Mutations in a minibinder directed against an Aphanomyces Myb-like protein

The target was a Myb-like domain-containing protein from Aphanomyces.

Target sequence: MANTDKRRNWSQEDDYTLLKQVAADTPFAAEKGQLKRAWHGLADTLMACENFGRVVDGKKVQNRFLALVDEHRKFDAASTRLSGSDQQEKEKHMLLDDIVTLYDDVKIELQKTEEQKRSQGQDKKDKVEQGG

Starting minibinder: SPEKEYYAERAKELLERLKAKPEWTKEELYDFSKELREVSEKIASMEFKGKKKVQAMGALIGLRDSIKAIERGEPVDLEGIKGNLKKLIEVLRN

A model of the two together, with the target as the first chain:
Amino acid sequence: MANTDKRRNWSQEDDYTLLKQVAADTPFAAEKGQLKRAWHGLADTLMACENFGRVVDGKKVQNRFLALVDEHRKFDAASTRLSGSDQQEKEKHMLLDDIVTLYDDVKIELQKTEEQKRSQGQDKKDKVEQGG
Amino acid sequence: SPEKEYYAERAKELLERLKAKPEWTKEELYDFSKELREVSEKIASMEFKGKKKVQAMGALIGLRDSIKAIERGEPVDLEGIKGNLKKLIEVLRN
Repeated sequence: MANTDKRRNWSQEDDYTLLKQVAADTPFAAEKGQLKRAWHGLADTLMACENFGRVVDGKKVQNRFLALVDEHRKFDAASTRLSGSDQQEKEKHMLLDDIVTLYDDVKIELQKTEEQKRSQGQDKKDKVEQGG
Repeated sequence: SPEKEYYAERAKELLERLKAKPEWTKEELYDFSKELREVSEKIASMEFKGKKKVQAMGALIGLRDSIKAIERGEPVDLEGIKGNLKKLIEVLRN
């Protein structure tokens, strides 16, 4: 009988396909309020790829991306070497490194924007109360 | 940048060839892959900032995988090539 279990681990090829699409679409950099739509759109794009072997939604692809980011940070912290003959793994590692750098830069810019909005909003409230 | 615009036009010409010709022989794909490689490698040597850098990398790696598949005589995802070319054109012009 056919095995229909859907709880298998992501293959290295599916992970790489995810990362290539994340790099192309950068869903984590979508404007505020559009993040869920961006991740759902990426999931739809992946399922349209003939080389992608999973049924996914926006939450599943986001969760897998975050797991790959965490895995990458642990790999770098441990100074783990890459195998010399595994060219695809070297390219995947370099791509993920650039994605993580952008991901972190986006988070910093969002934090700066939120801090600026809170300061500007607080200043306006104080002026309105006194101007009355 | 004049260089980025030149290669955006080169990428667009390749994209239009793919759109105009729905079926390709292995010989035609191989010849196409040579030109695709030349354009891709030149774009890969350019500087991009922030999001554009990541988007260019993703598209360029995808194109490199497609070129390798063509060179190996393996099945090729032509829609993937079109999508990656479109992304590079956008990155180069914006």

All structures and outcomes described here were computed, and none rested on a measurement.

The first mutant, K68E in helix 3 of the binder, was computed to be favorable and became the running best. Neither the lysine nor the glutamate made a lasting contact with the target, so contacts did not explain the benefit of reversing this charge.

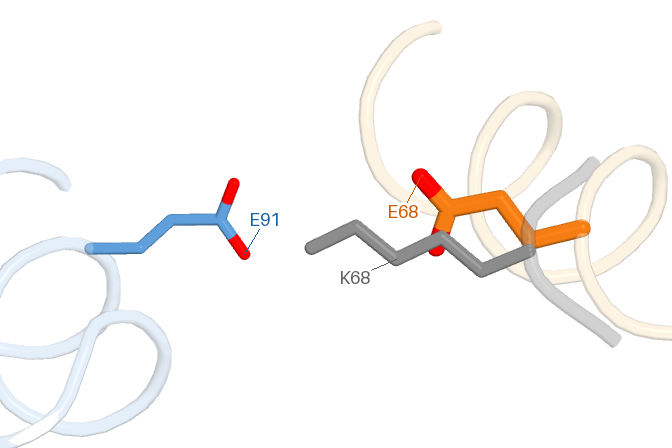
K68E near target E91, with the old side chain in gray, the new in orange and the target residue in blue. These views use one predicted model apiece and draw its polar contacts as dashes; the discussion ignores those that don't recur across predictions.

Q55F, in the same helix, made binding far less likely by the model. The glutamine had rested against target A24 and T26 and hydrogen-bonded to T26, with a backbone hydrogen bond to A23. The mutant could not be placed reliably, perhaps because phenylalanine is bulkier and offers threonine no polar partner.

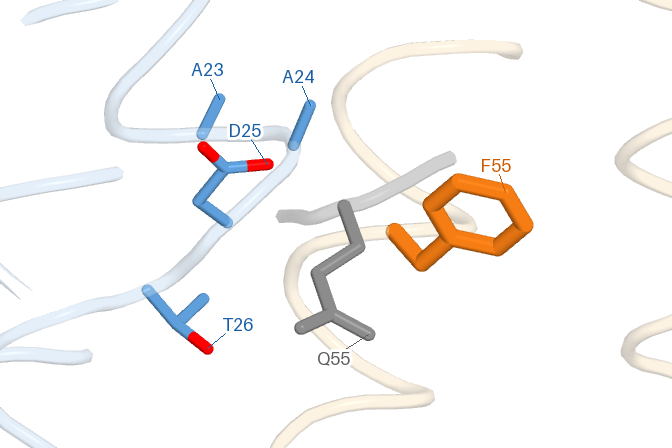
Q55F beside target A23, A24, D25 and T26.

Pairing Q55F with R64K was computed to be unfavorable. F55 lay against target A24 without the bond to T26, a plausible cost, while K64 preserved the salt bridge to target E91. Elsewhere, binder K53 and V54 gained contacts with target D98 and I99, respectively, and binder M57 left D98.

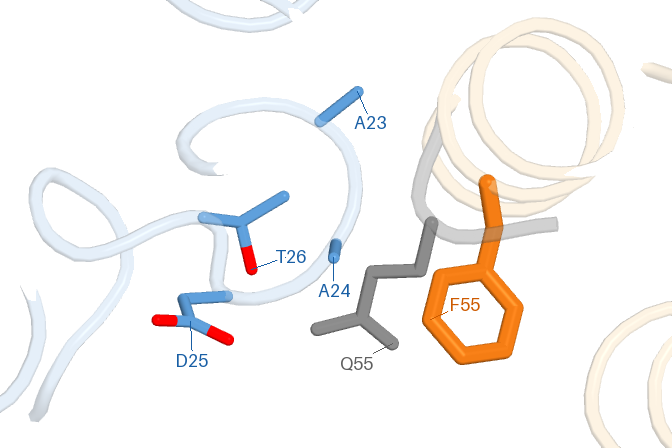
Q55F in the double mutant, with target A23, A24, D25 and T26.

The helix 3 mutant K51L was less likely to bind, by the model. Leucine lay against target T26 and L102 just as lysine had, leaving the loss unexplained by contacts.

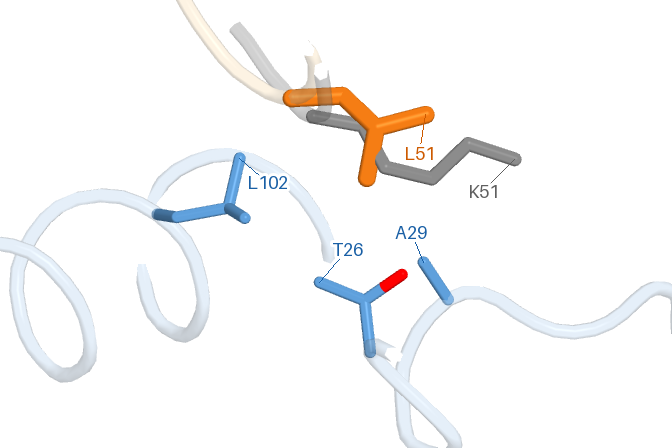
K51L with target T26, A29 and L102.

Together, E23K and R64M were computed to be unfavorable. Binder position 23, in a loop, engaged the target in neither form, whereas neutral methionine at 64 gave up the salt bridge to target E91. That lost charge pair was the likelier cause, although neither mutation was tested alone.

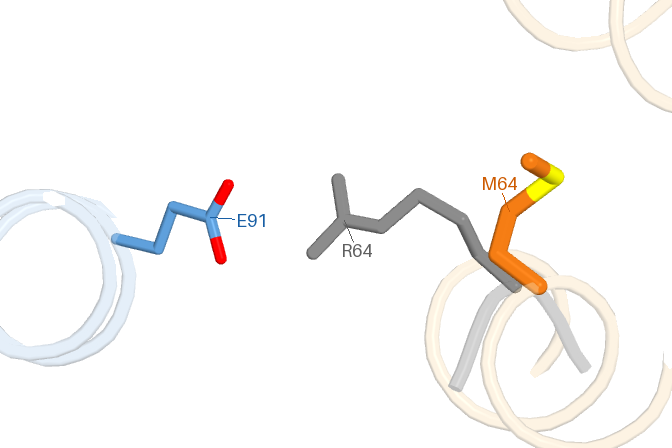
R64M with target E91.

The mutant carrying G50W and K87Y was far less likely to bind, by the model. Loop residue G50 had only grazed target L102, and K87 in helix 4 had formed a salt bridge with target D25. No dependable complex emerged, which could reflect either new bulk in the loop or the missing charge.

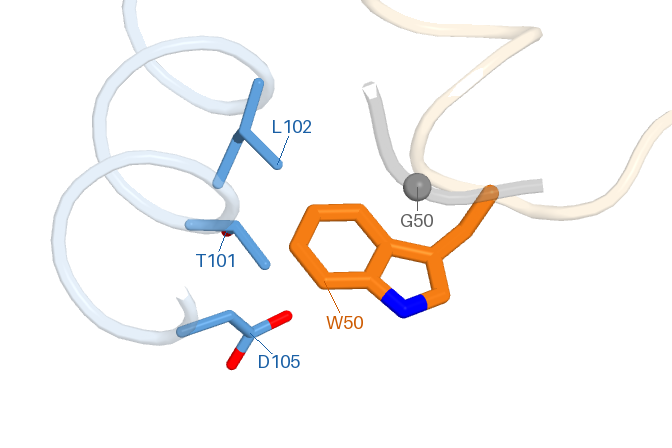
G50W laid onto the earlier pose, with target T101, L102 and D105.

V54I, in helix 3, was computed to be strongly unfavorable. Valine had nestled against target A23 and L102, both nonpolar, and with one more carbon the binder's placement became uncertain. A tight fit at this position was one possible reading.

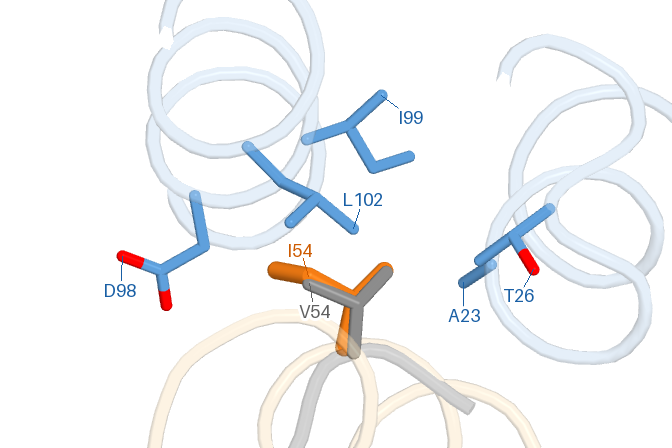
V54I with target A23, T26, D98, I99 and L102.

Two helix 4 mutations, V91I and R93K, made binding more likely by the model and joined K68E in the running best. Both were conservative, and neither position held a target contact before or after, so the interface offered no explanation.

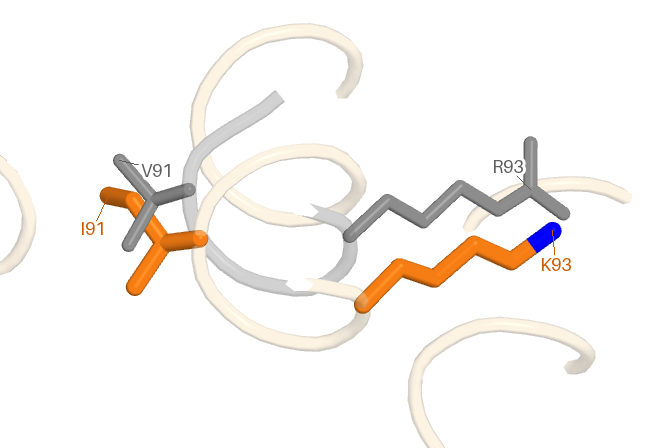
V91I and R93K, with no target residue near enough to draw.

Combining K51L with I61Q was computed to be highly unfavorable. In the running best, K51 lay against target L102 and I61 against target K20 and L95; the mutant had no reliable pose. A polar amide probably suited the leucine and the hydrocarbon stem of the lysine poorly, though K51L had already been detrimental alone.

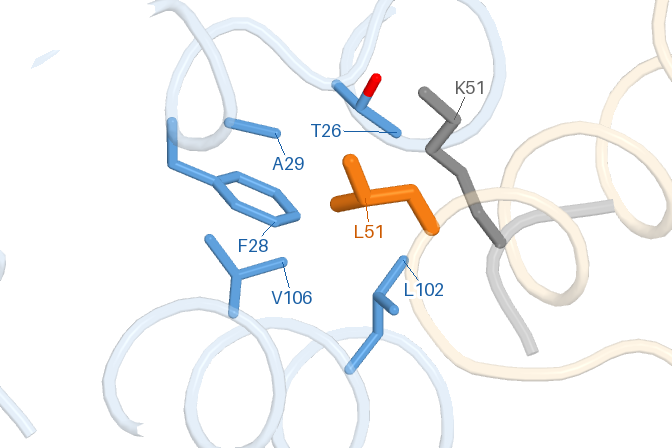
K51L with target T26, F28, A29, L102 and V106.

With D31E and I61M, the design was more likely to bind, by the model, and both mutations were carried forward. Position 31, in helix 2, had no stable target contact either way. Methionine at 61 kept the contacts with target K20 and L95 and also reached Y16. Its longer, flexible nonpolar chain may have covered this patch better, but its contribution was not separated from that of D31E.

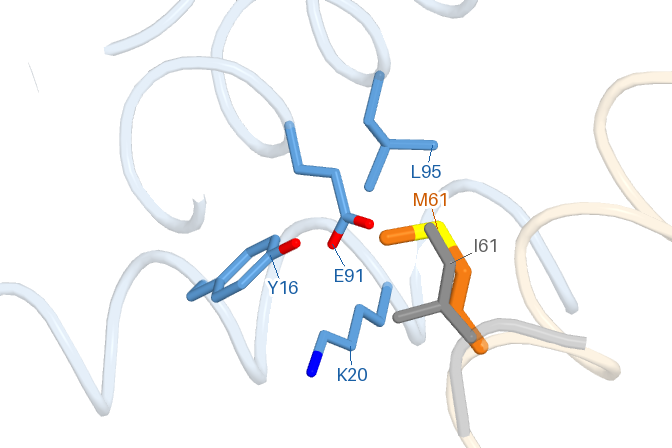
I61M with target Y16, K20, E91 and L95.

D65Q with D77F was computed to be very unfavorable. The salt bridge from D65 in helix 3 to target K20 disappeared, and glutamine only brushed target K20, A23 and L95. Loop residue 77, formerly skimming target A48, C49 and E50, now pressed its ring against Q21, T45 and C49 in a different binding pose. Losing the charge pair or adding an exposed aromatic could each have driven the move.

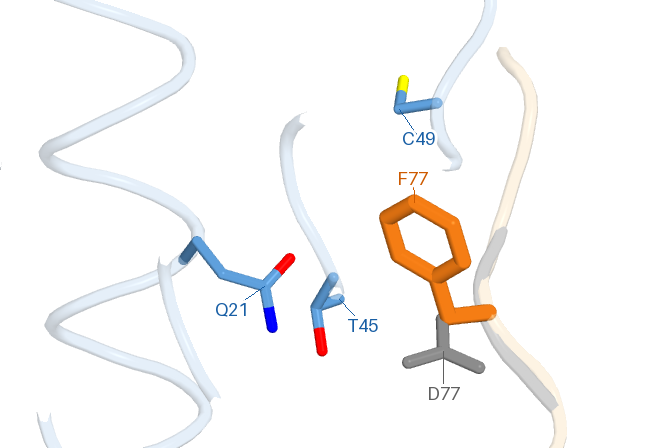
D77F with target Q21, T45 and C49, the old binder laid onto the new pose.

By the model, G58L and K87W together left the design far less likely to bind. G58 in helix 3 had lightly touched target K20, A23 and A24, while K87 had leaned on target A24 and paired with D25. The mutant found no convincing pose. Leucine probably lacked room at 58, and tryptophan could not supply the charge at 87.

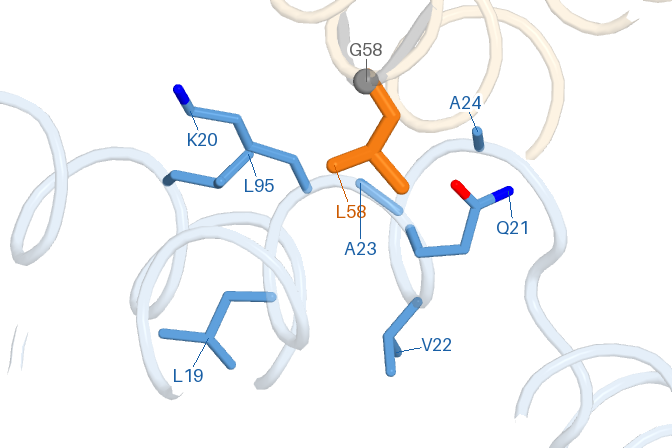
G58L laid onto the earlier pose, with target L19 through A24 and L95.

The pair G58V and M61F was computed to be strongly unfavorable. The pose shifted: V58 met target K20 and L95, and residue 61 abandoned these and Y16 for target E91. Binder Q55 exchanged its hold on target T26 for a hydrogen bond to the A24 backbone, and binder D65 lost its salt bridge. New contacts from binder K53 and V54 to target D98 and I99 did not compensate. A side chain at 58 may have pushed the helix out of register.

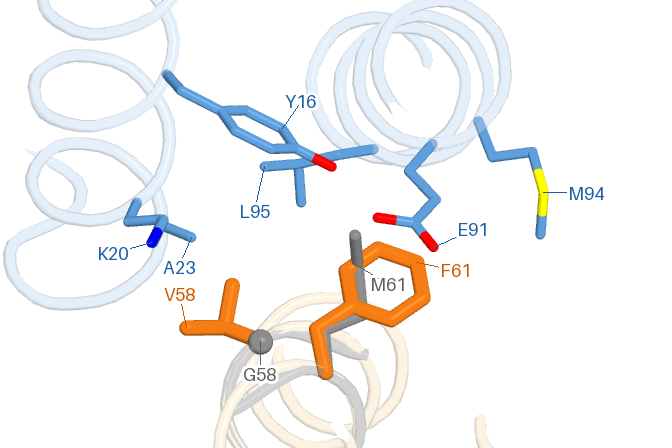
G58V and M61F with target Y16, K20, A23, E91, M94 and L95, the old binder laid onto the new pose.

Binding was far less likely, by the model, for G58Y with K87V. The glycine's close approach to the target and the lysine's salt bridge to target D25 gave way to an uncertain pose. Crowding at 58 would fit all three replacements tried there, although each came with a second mutation.

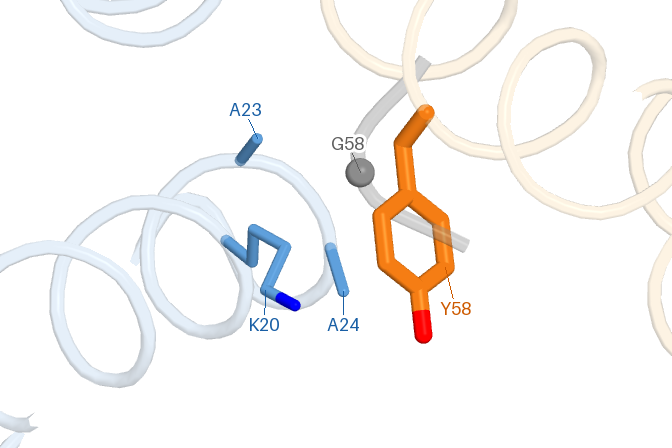
G58Y with target K20, A23 and A24.

V54I combined with M61F was computed to be unfavorable. Isoleucine retained valine's contacts with target A23, D98 and L102, so it could be accommodated here, and simple crowding did not fully explain its earlier result. Phenylalanine kept target K20 and L95 but missed Y16, consistent with some value in methionine's reach.

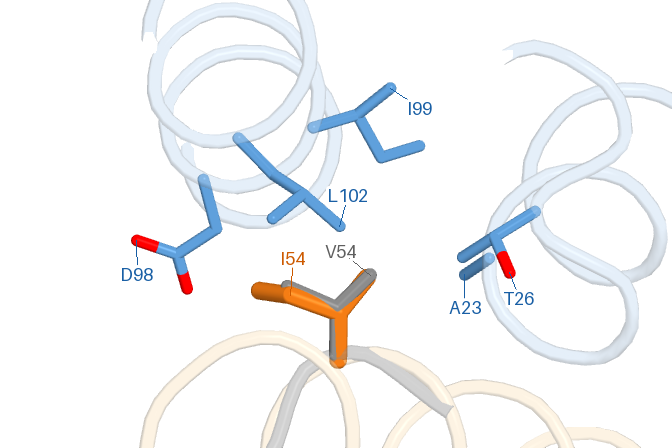
V54I in the double mutant, with target A23, T26, D98, I99 and L102.

The single mutant V54R was much less likely to bind, by the model. Residue 54 left target A23, D98 and L102 and formed a salt bridge with target D97 in a different pose. The largely nonpolar site that held valine apparently could not house a long, charged side chain.

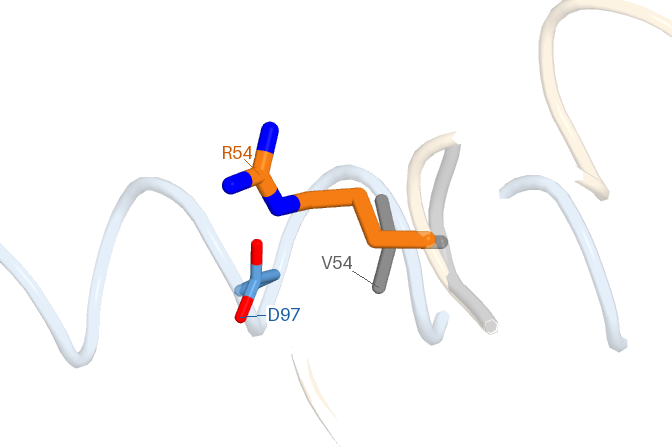
V54R with target D97, the old binder laid onto the new pose.

M57V, in helix 3, was computed to be roughly neutral and was not retained. Methionine had lain against target D98, whereas the shorter valine only just reached target L95, suggesting that this packing contributed little.

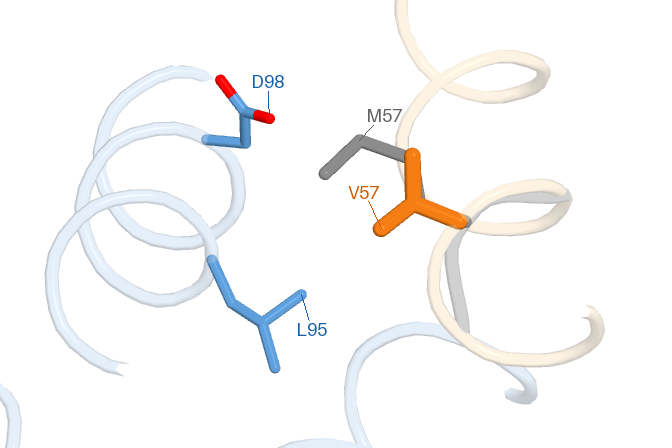
M57V with target L95 and D98.

The best design overall carried D31E, I61M, K68E, V91I and R93K. By the model, it was far more likely to bind than the starting design, and its interface was predicted with confidence.

Final sequence: SPEKEYYAERAKELLERLKAKPEWTKEELYEFSKELREVSEKIASMEFKGKKKVQAMGALMGLRDSIEAIERGEPVDLEGIKGNLKKLIEILKN

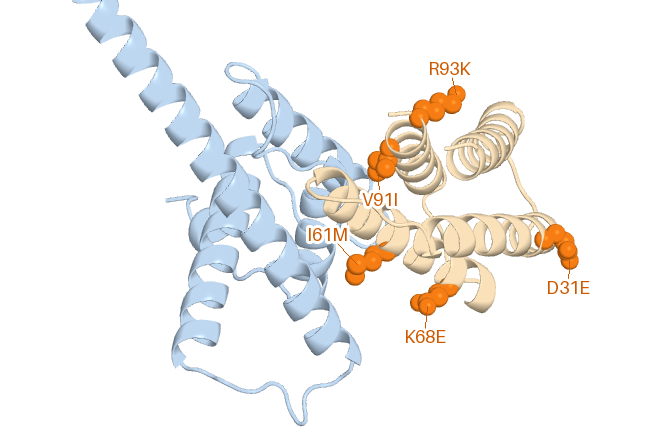
The final complex, with the target in pale blue, the binder in pale orange and side chains that differ from the start as orange spheres.

The predictions favored a binder that met this target with helix 3, presenting a compact valine at 54 to target A23 and L102, glycine at 58, and a flexible nonpolar residue such as methionine at 61 to target Y16, K20 and L95. Around this center they favored lysine at 51, a glutamine at 55 able to hydrogen-bond to target T26, and three complementary charges: binder R64 with target E91, binder D65 with target K20, and binder K87, from helix 4, with target D25. Position 57 tolerated a smaller residue. The predictions disfavored leucine at 51, enlarging 54 or 58, phenylalanine at 55 or 61, glutamine at 61 and removal of the salt bridges, although the evidence for 58, 61 and the charge pairs came entirely from double mutants.